The target was the Maltogenic Amylase C-terminal domain-containing protein from Dyadobacter.

Target sequence: MESLSDTHSFADIFGIGDGCFVKLRPAEMERLNALVQARPILTHGEFYIRATSLNGVDFVIPETDTLAEHNVIAWSRILDGKEVLCAVNIGEQHHAVLYVTIDNALHEINSRMRCLYASEISPAELNIEVRNGKSIRLTIPPHALVIYE

Starting minibinder sequence: MSERRRRIRALQNELAMLLLLRLIEVLREFSEFKRAVRNGSGFSEEEVAEKSEEYRAEIEALLQAIKEIQEESRRQ

All structures and binding outcomes described here were predicted by computation, not measured.

## Round 1: N13H

Asn13, in the binder's first helix, lay against the target's Glu46 and hydrogen-bonded to the backbone of Phe47. Replacing it with histidine was predicted to be neutral. His13 preserved these interactions and also leaned on Phe47, which suggested that either polar side chain could serve this target strand. The starting design remained the baseline.

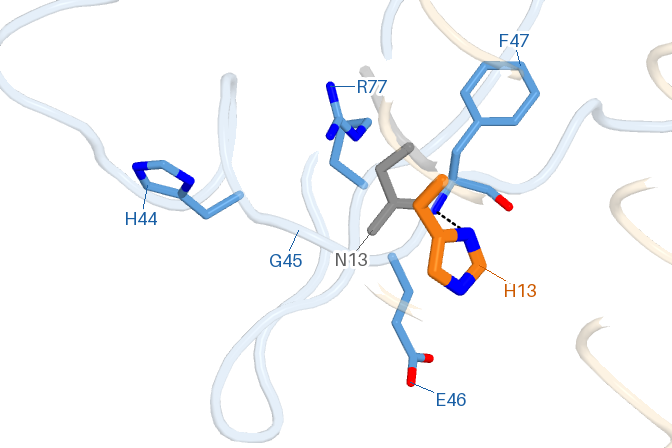
N13H near the target's Glu46 and Phe47, with the old side chain in gray, the new one in orange and target residues in blue. Only one of the repeated predictions is pictured each time, with dashes for its possible hydrogen bonds; the text follows the consensus of the predictions, so the two can differ.

## Round 2: E32D

Glu32, also in the first helix, had no consistent contact with the target. The shorter aspartate ranked about level with the baseline and was not kept. Asp32 sat near the like-charged Glu92 of the target, while the binder's Arg28 left Phe21 to form a salt bridge with Glu92 and a hydrogen bond with His143. These gains and losses may have offset each other.

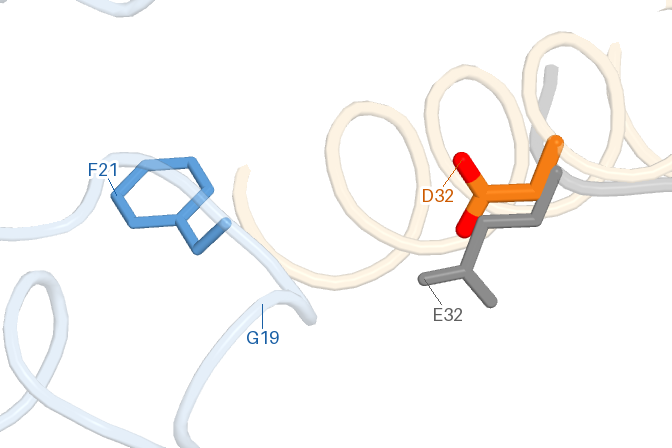
E32D with the target's Gly19 and Phe21.

## Round 3: K67R

From the second helix, Lys67 donated a hydrogen bond to the backbone of Pro62 in a target loop. Arginine was predicted to be tolerated, leaving the baseline unchanged. Arg67 only grazed Pro62, and the binder's Gln70 lost its hydrogen bond to the target's Ile49 backbone. Neither bond, it seemed, was essential.

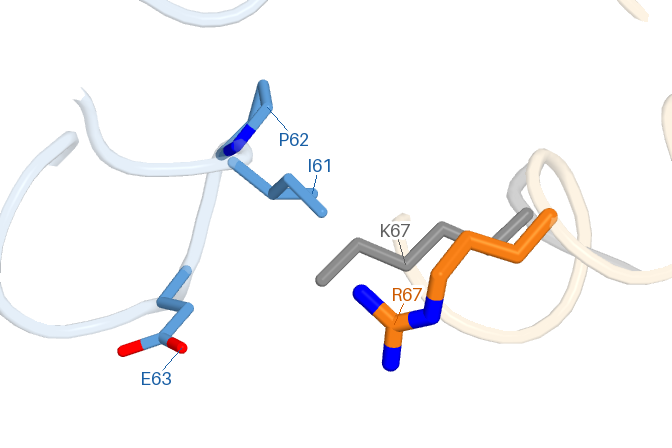
K67R beside the target's Ile61, Pro62 and Glu63.

## Round 4: R28K

Arg28 of the first helix rested on the target's Phe21. Mutation to lysine was expected to leave affinity essentially unchanged, and was not adopted. Lys28 retained the positive charge but merely brushed the target loop from Asp18 to Phe21, so close contact from this position probably contributed little.

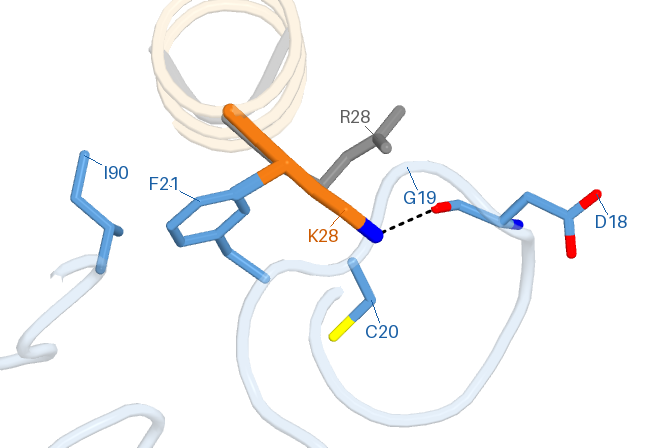
R28K alongside the target loop from Asp18 to Phe21.

## Round 5: R35T and R56K

Both arginines formed salt bridges with the target: Arg35 in the first helix with Glu92, and Arg56 in the second with Asp65. Arg56 also lay against Thr64. Together, the mutations were predicted to be neutral, and the baseline stood.

Thr35 hydrogen-bonded to Glu92, and Lys56 kept only the Thr64 contact. Both salt bridges had gone at no apparent net cost, perhaps because charge pairs exposed to water often add little.

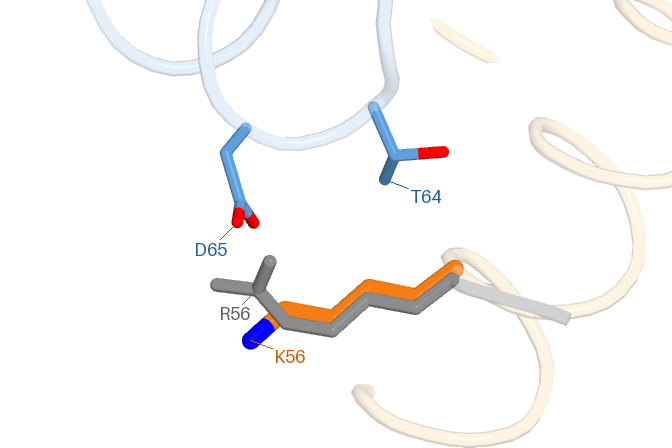
R56K next to the target's Thr64 and Asp65.

## Round 6: L23V and L63Y

Leu23 in the first helix met the target's Ile73, while Leu63 in the second nestled against Pro62, Glu63 and Leu67. The double mutant ranked far worse and was discarded.

The shorter Val23 scarcely reached Ile73. Tyr63 kept Pro62 but traded its other target partners for Ile49 and Ile61, and the binder's Lys67 lost its bond to the Pro62 backbone. A gap at one site or crowding at the other could have been responsible, but the two were not tested separately.

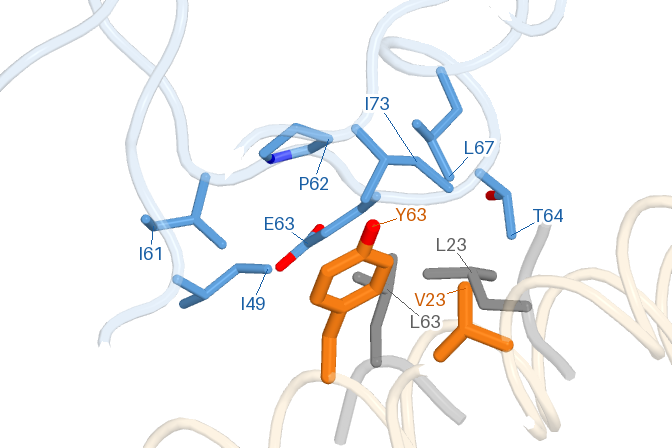
L63Y and L23V among the target's Ile49, Ile61, Pro62, Glu63, Leu67 and Ile73.

## Round 7: L27M and Q70W

Leu27 in the first helix touched a hydrophobic group of target residues, Leu67, Ile73 and Ile90. Gln70 in the second lay along Tyr48 and Ile49 and hydrogen-bonded to the Ile49 backbone. This pair of mutations was computed to be unfavorable and was dropped.

Met27 lost Ile73, Trp70 kept its neighbors without the hydrogen bond, and the binder's Leu20 came away from the target's Phe47. Since the same bond had disappeared harmlessly in round 3, poorer hydrophobic packing was a plausible cause, though neither mutation could be singled out.

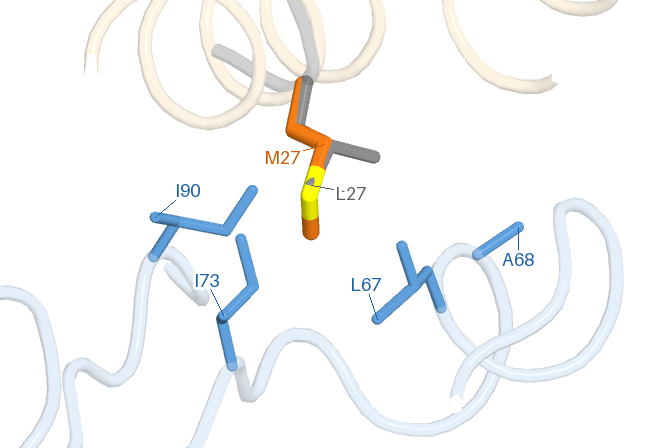
L27M with the target's Leu67, Ala68, Ile73 and Ile90.

## Round 8: S73K

The binder's Ser73, near the end of the second helix, made no lasting contact with the target. Lysine here was expected to enhance affinity, and this design became the baseline.

Lys73 formed a salt bridge with the target's Glu46 and a hydrogen bond to the Phe47 backbone. The binder's Asn13 gained a hydrogen bond to Glu46 and contact with Phe47, and Arg28 bonded to the target's His143. Lysine's long, positively tipped side chain probably reached polar partners that were too distant for serine.

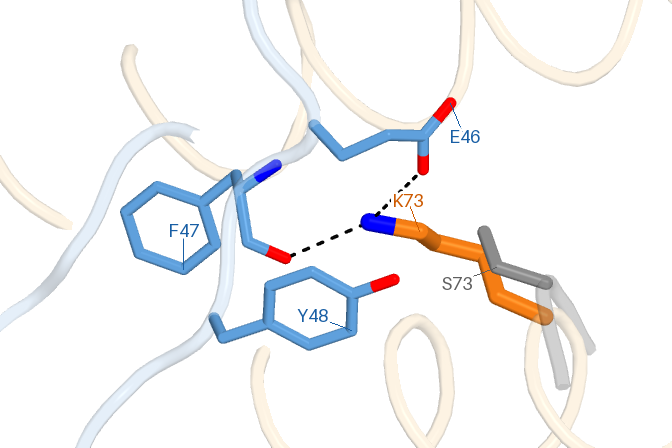
S73K by the target's Glu46, Phe47 and Tyr48.

## Round 9: K73W

Tryptophan replaced the new Lys73, which had bonded to the target's Glu46 and Phe47 backbone. The mutation was predicted to be strongly deleterious, so lysine stayed.

Trp73 lay against both residues but made neither polar interaction. The binder's Arg9 and Asn13 also lost contacts with Glu46, and Asn13 bonded instead to the target's Arg77 and Thr43 backbone. The bulky, uncharged ring appeared to disturb the polar network around Glu46.

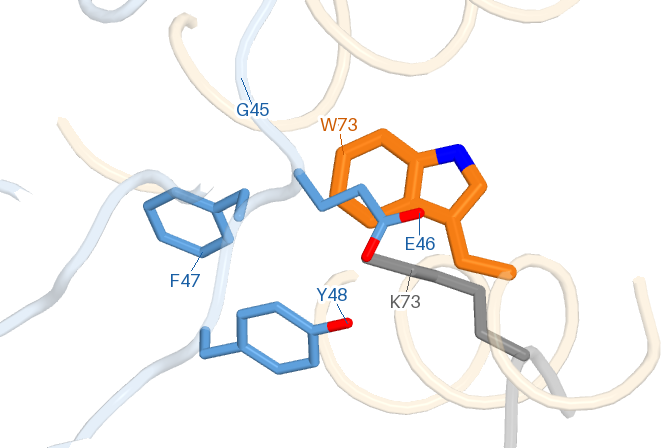
K73W with the target's Gly45, Glu46, Phe47 and Tyr48.

## Round 10: S31P and Q70P

In the baseline, Ser31 of the first helix hydrogen-bonded to the target's Glu92, while Gln70 touched Tyr48 and bonded to the Ile49 backbone. With prolines at both positions, the design ranked worse and was set aside.

Pro31 hardly met Glu92, and Pro70 had no stable target contact. The binder shifted on the target, and Lys73 lost its bonds to Glu46 and Phe47. Proline lacks the backbone NH that a helix uses for hydrogen bonding, so either mutation could have distorted the scaffold.

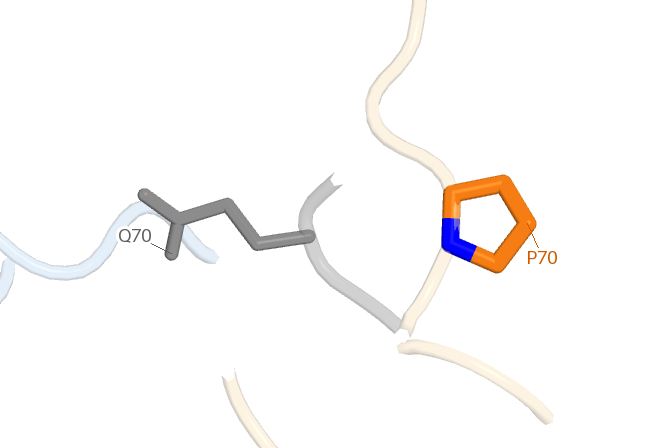
Q70P with the old binder laid onto the new pose, and no target residue close enough to be drawn.

## Round 11: K73M

Methionine took the place of Lys73, the binder's link to the target's Glu46 and Phe47 backbone. It was expected to reduce affinity and was not retained.

Met73 only skimmed Glu46, and the binder's Asn13 lost its Glu46 hydrogen bond and its packing against Phe47. Methionine resembles lysine in length and flexibility but has no charged amine. Taken with serine and tryptophan, it suggested that this position needed both reach and a positive, hydrogen-bonding tip.

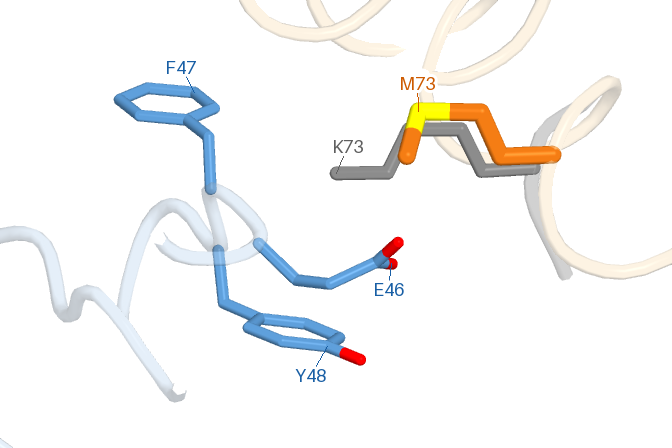
K73M near the target's Glu46, Phe47 and Tyr48.

## Round 12: L20D

Leu20, midway along the first helix, sat against Phe47, Ile73 and Trp75 on the target's strands. Aspartate was predicted to be severely damaging, and the baseline was kept. The variant could not be placed on the target with confidence, so no new contacts could be assigned. Burying a carboxylate among nonpolar side chains would strip it of water without supplying a partner, a likely reason for the result.

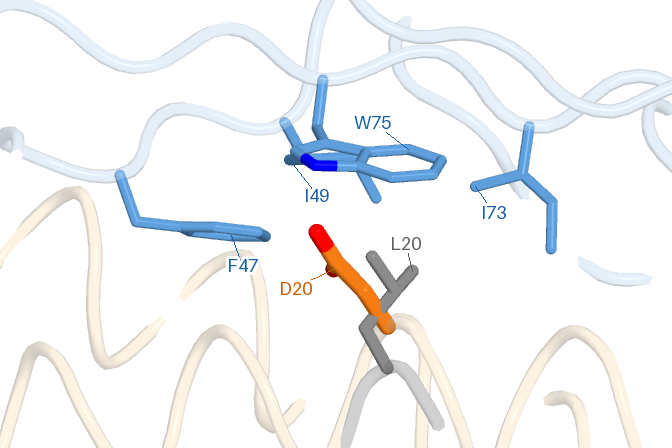
L20D laid onto the earlier design's pose, with the target's Phe47, Ile49, Ile73 and Trp75.

## Round 13: L20Y

The same leucine, bordered by the target's Phe47, Ile73 and Trp75, was changed to tyrosine. This mutation was computed to be highly unfavorable, and Leu20 remained.

Tyr20 kept those neighbors, touched the target's Ile13 and hydrogen-bonded to its backbone. However, the binder moved: Asn13 lost its bond to the target's Glu46 and contact with Phe47, and Met17 left Trp75. The added contacts apparently could not make up for the displacement. Together with aspartate, this pointed to a site suited to a nonpolar side chain of moderate size.

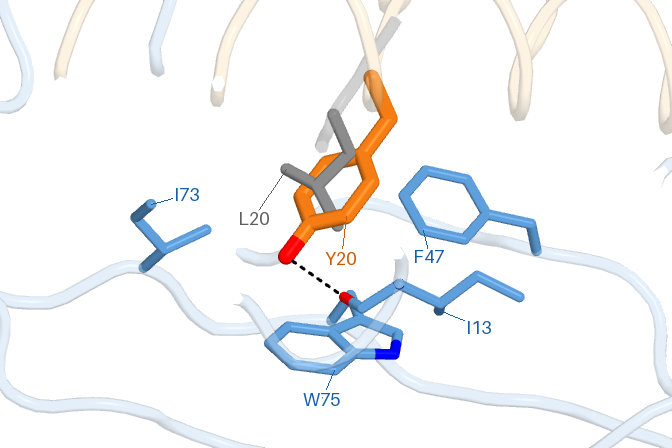
L20Y amid the target's Ile13, Phe47, Ile73 and Trp75.

## Round 14: L21S and I24F

Both residues lay in the first helix, where Leu21 touched the target's Ile13, and Ile24 met Phe21, Ile73 and Val88. The combination was predicted to be beneficial and became the new baseline.

Ser21 stayed against Ile13 and added a hydrogen bond to the target's Asp12 backbone. Phe24 gave up Phe21 but spanned Ile13, Ile73, Trp75 and Val88. Elsewhere, the binder's Glu60 gained hydrogen bonds with the target's Thr64, while Met17 lost Trp75, and Leu20 and Leu27 lost Ile73. The aromatic ring may have filled the hydrophobic surface more fully, with the small serine making room, but the credit belonged to the pair.

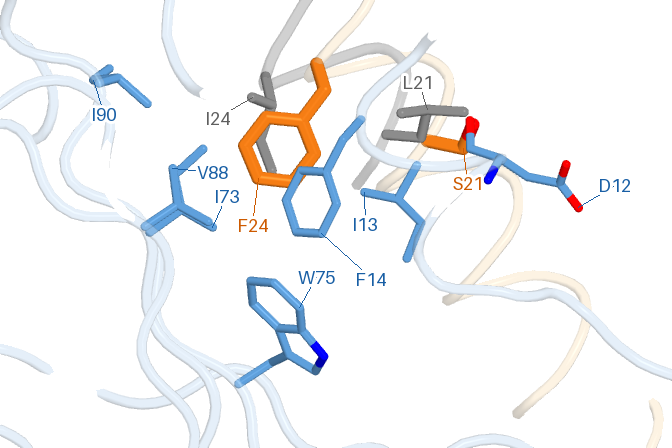
I24F and L21S with the target's Asp12, Ile13, Ile73, Trp75 and Val88.

## Round 15: R9N

Arg9, early in the first helix, lay against the target's Glu46 and formed a salt bridge with it. Asparagine made no appreciable difference to the ranking and was not carried forward. Asn9 was only just in contact with Glu46. The bridge may have been dispensable because the binder's Lys73 already supplied a positive partner.

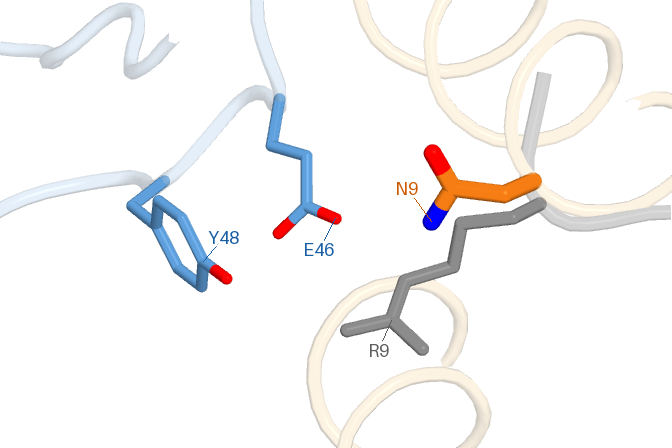
R9N near the target's Glu46 and Tyr48.

## Round 16: M17F and F24P

In the first helix, Met17 touched the target's His8 and Arg77, and Phe24 covered Ile13, Ile73, Trp75 and Val88. The two mutations together were expected to reduce affinity, so the baseline held.

Phe17 met the target's His8 and Asp12, while Pro24 reached only Phe21. The binder changed position, and Arg9 and Asn13 lost contacts with the target's Glu46. Losing the aromatic ring and straining the helix with proline offered a plausible explanation, although M17F may also have contributed.

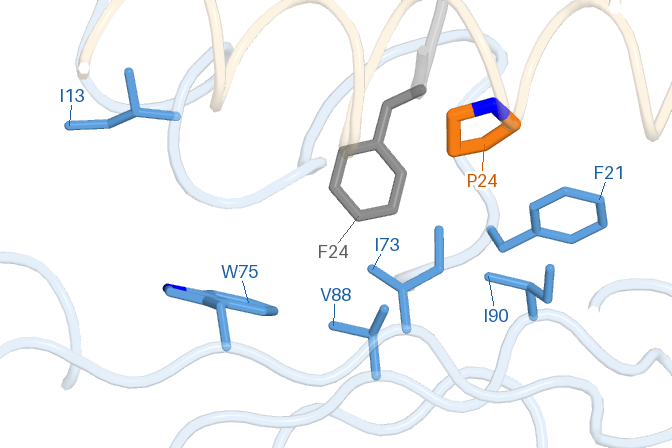
F24P with the target's Ile13, Phe21, Ile73, Trp75, Val88 and Ile90.

## The final design

The best design was that of round 14, carrying L21S, I24F and S73K. It ranked far better than the starting design, and its interface was predicted with confidence.

Final sequence: MSERRRRIRALQNELAMLLLSRLFEVLREFSEFKRAVRNGSGFSEEEVAEKSEEYRAEIEALLQAIKEIQEEKRRQ

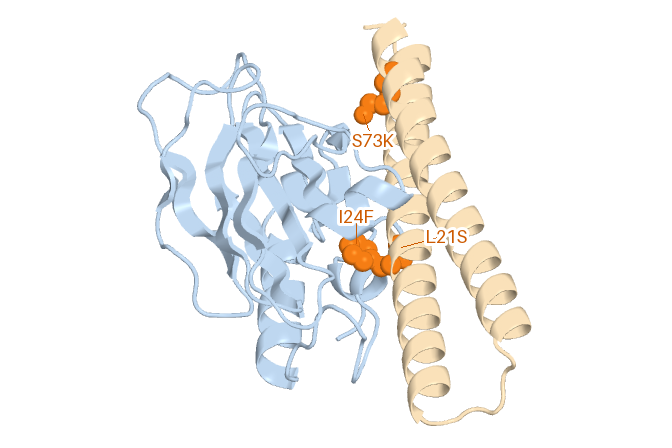
The whole final complex, with the target in pale blue, the binder in pale orange and side chains that differ from the start as orange spheres.

## What the target wanted

The predictions favored well-fitted hydrophobic side chains from the first helix over the target's Phe47, Ile73, Trp75 and Val88. Binder position 20 did best with leucine, accepting neither charged aspartate nor larger tyrosine. Phenylalanine at 24 was favored in company with a small, hydrogen-bonding serine at 21. Leucines 23, 27 and 63 extended the packing and appeared worth keeping, although each was changed only as part of a pair.

The clearest polar preference was for lysine at binder position 73, where it reached the target's Glu46 and Phe47 backbone. Asparagine or histidine at 13 could bond to the same strand. Binder positions 9, 28, 32, 35, 56 and 67 accepted the polar replacements tried, so not every salt bridge mattered equally.

The predictions argued against burying charge or excess bulk at position 20, removing the positive charge at 73, and combining mutations in ways that put proline inside either helix.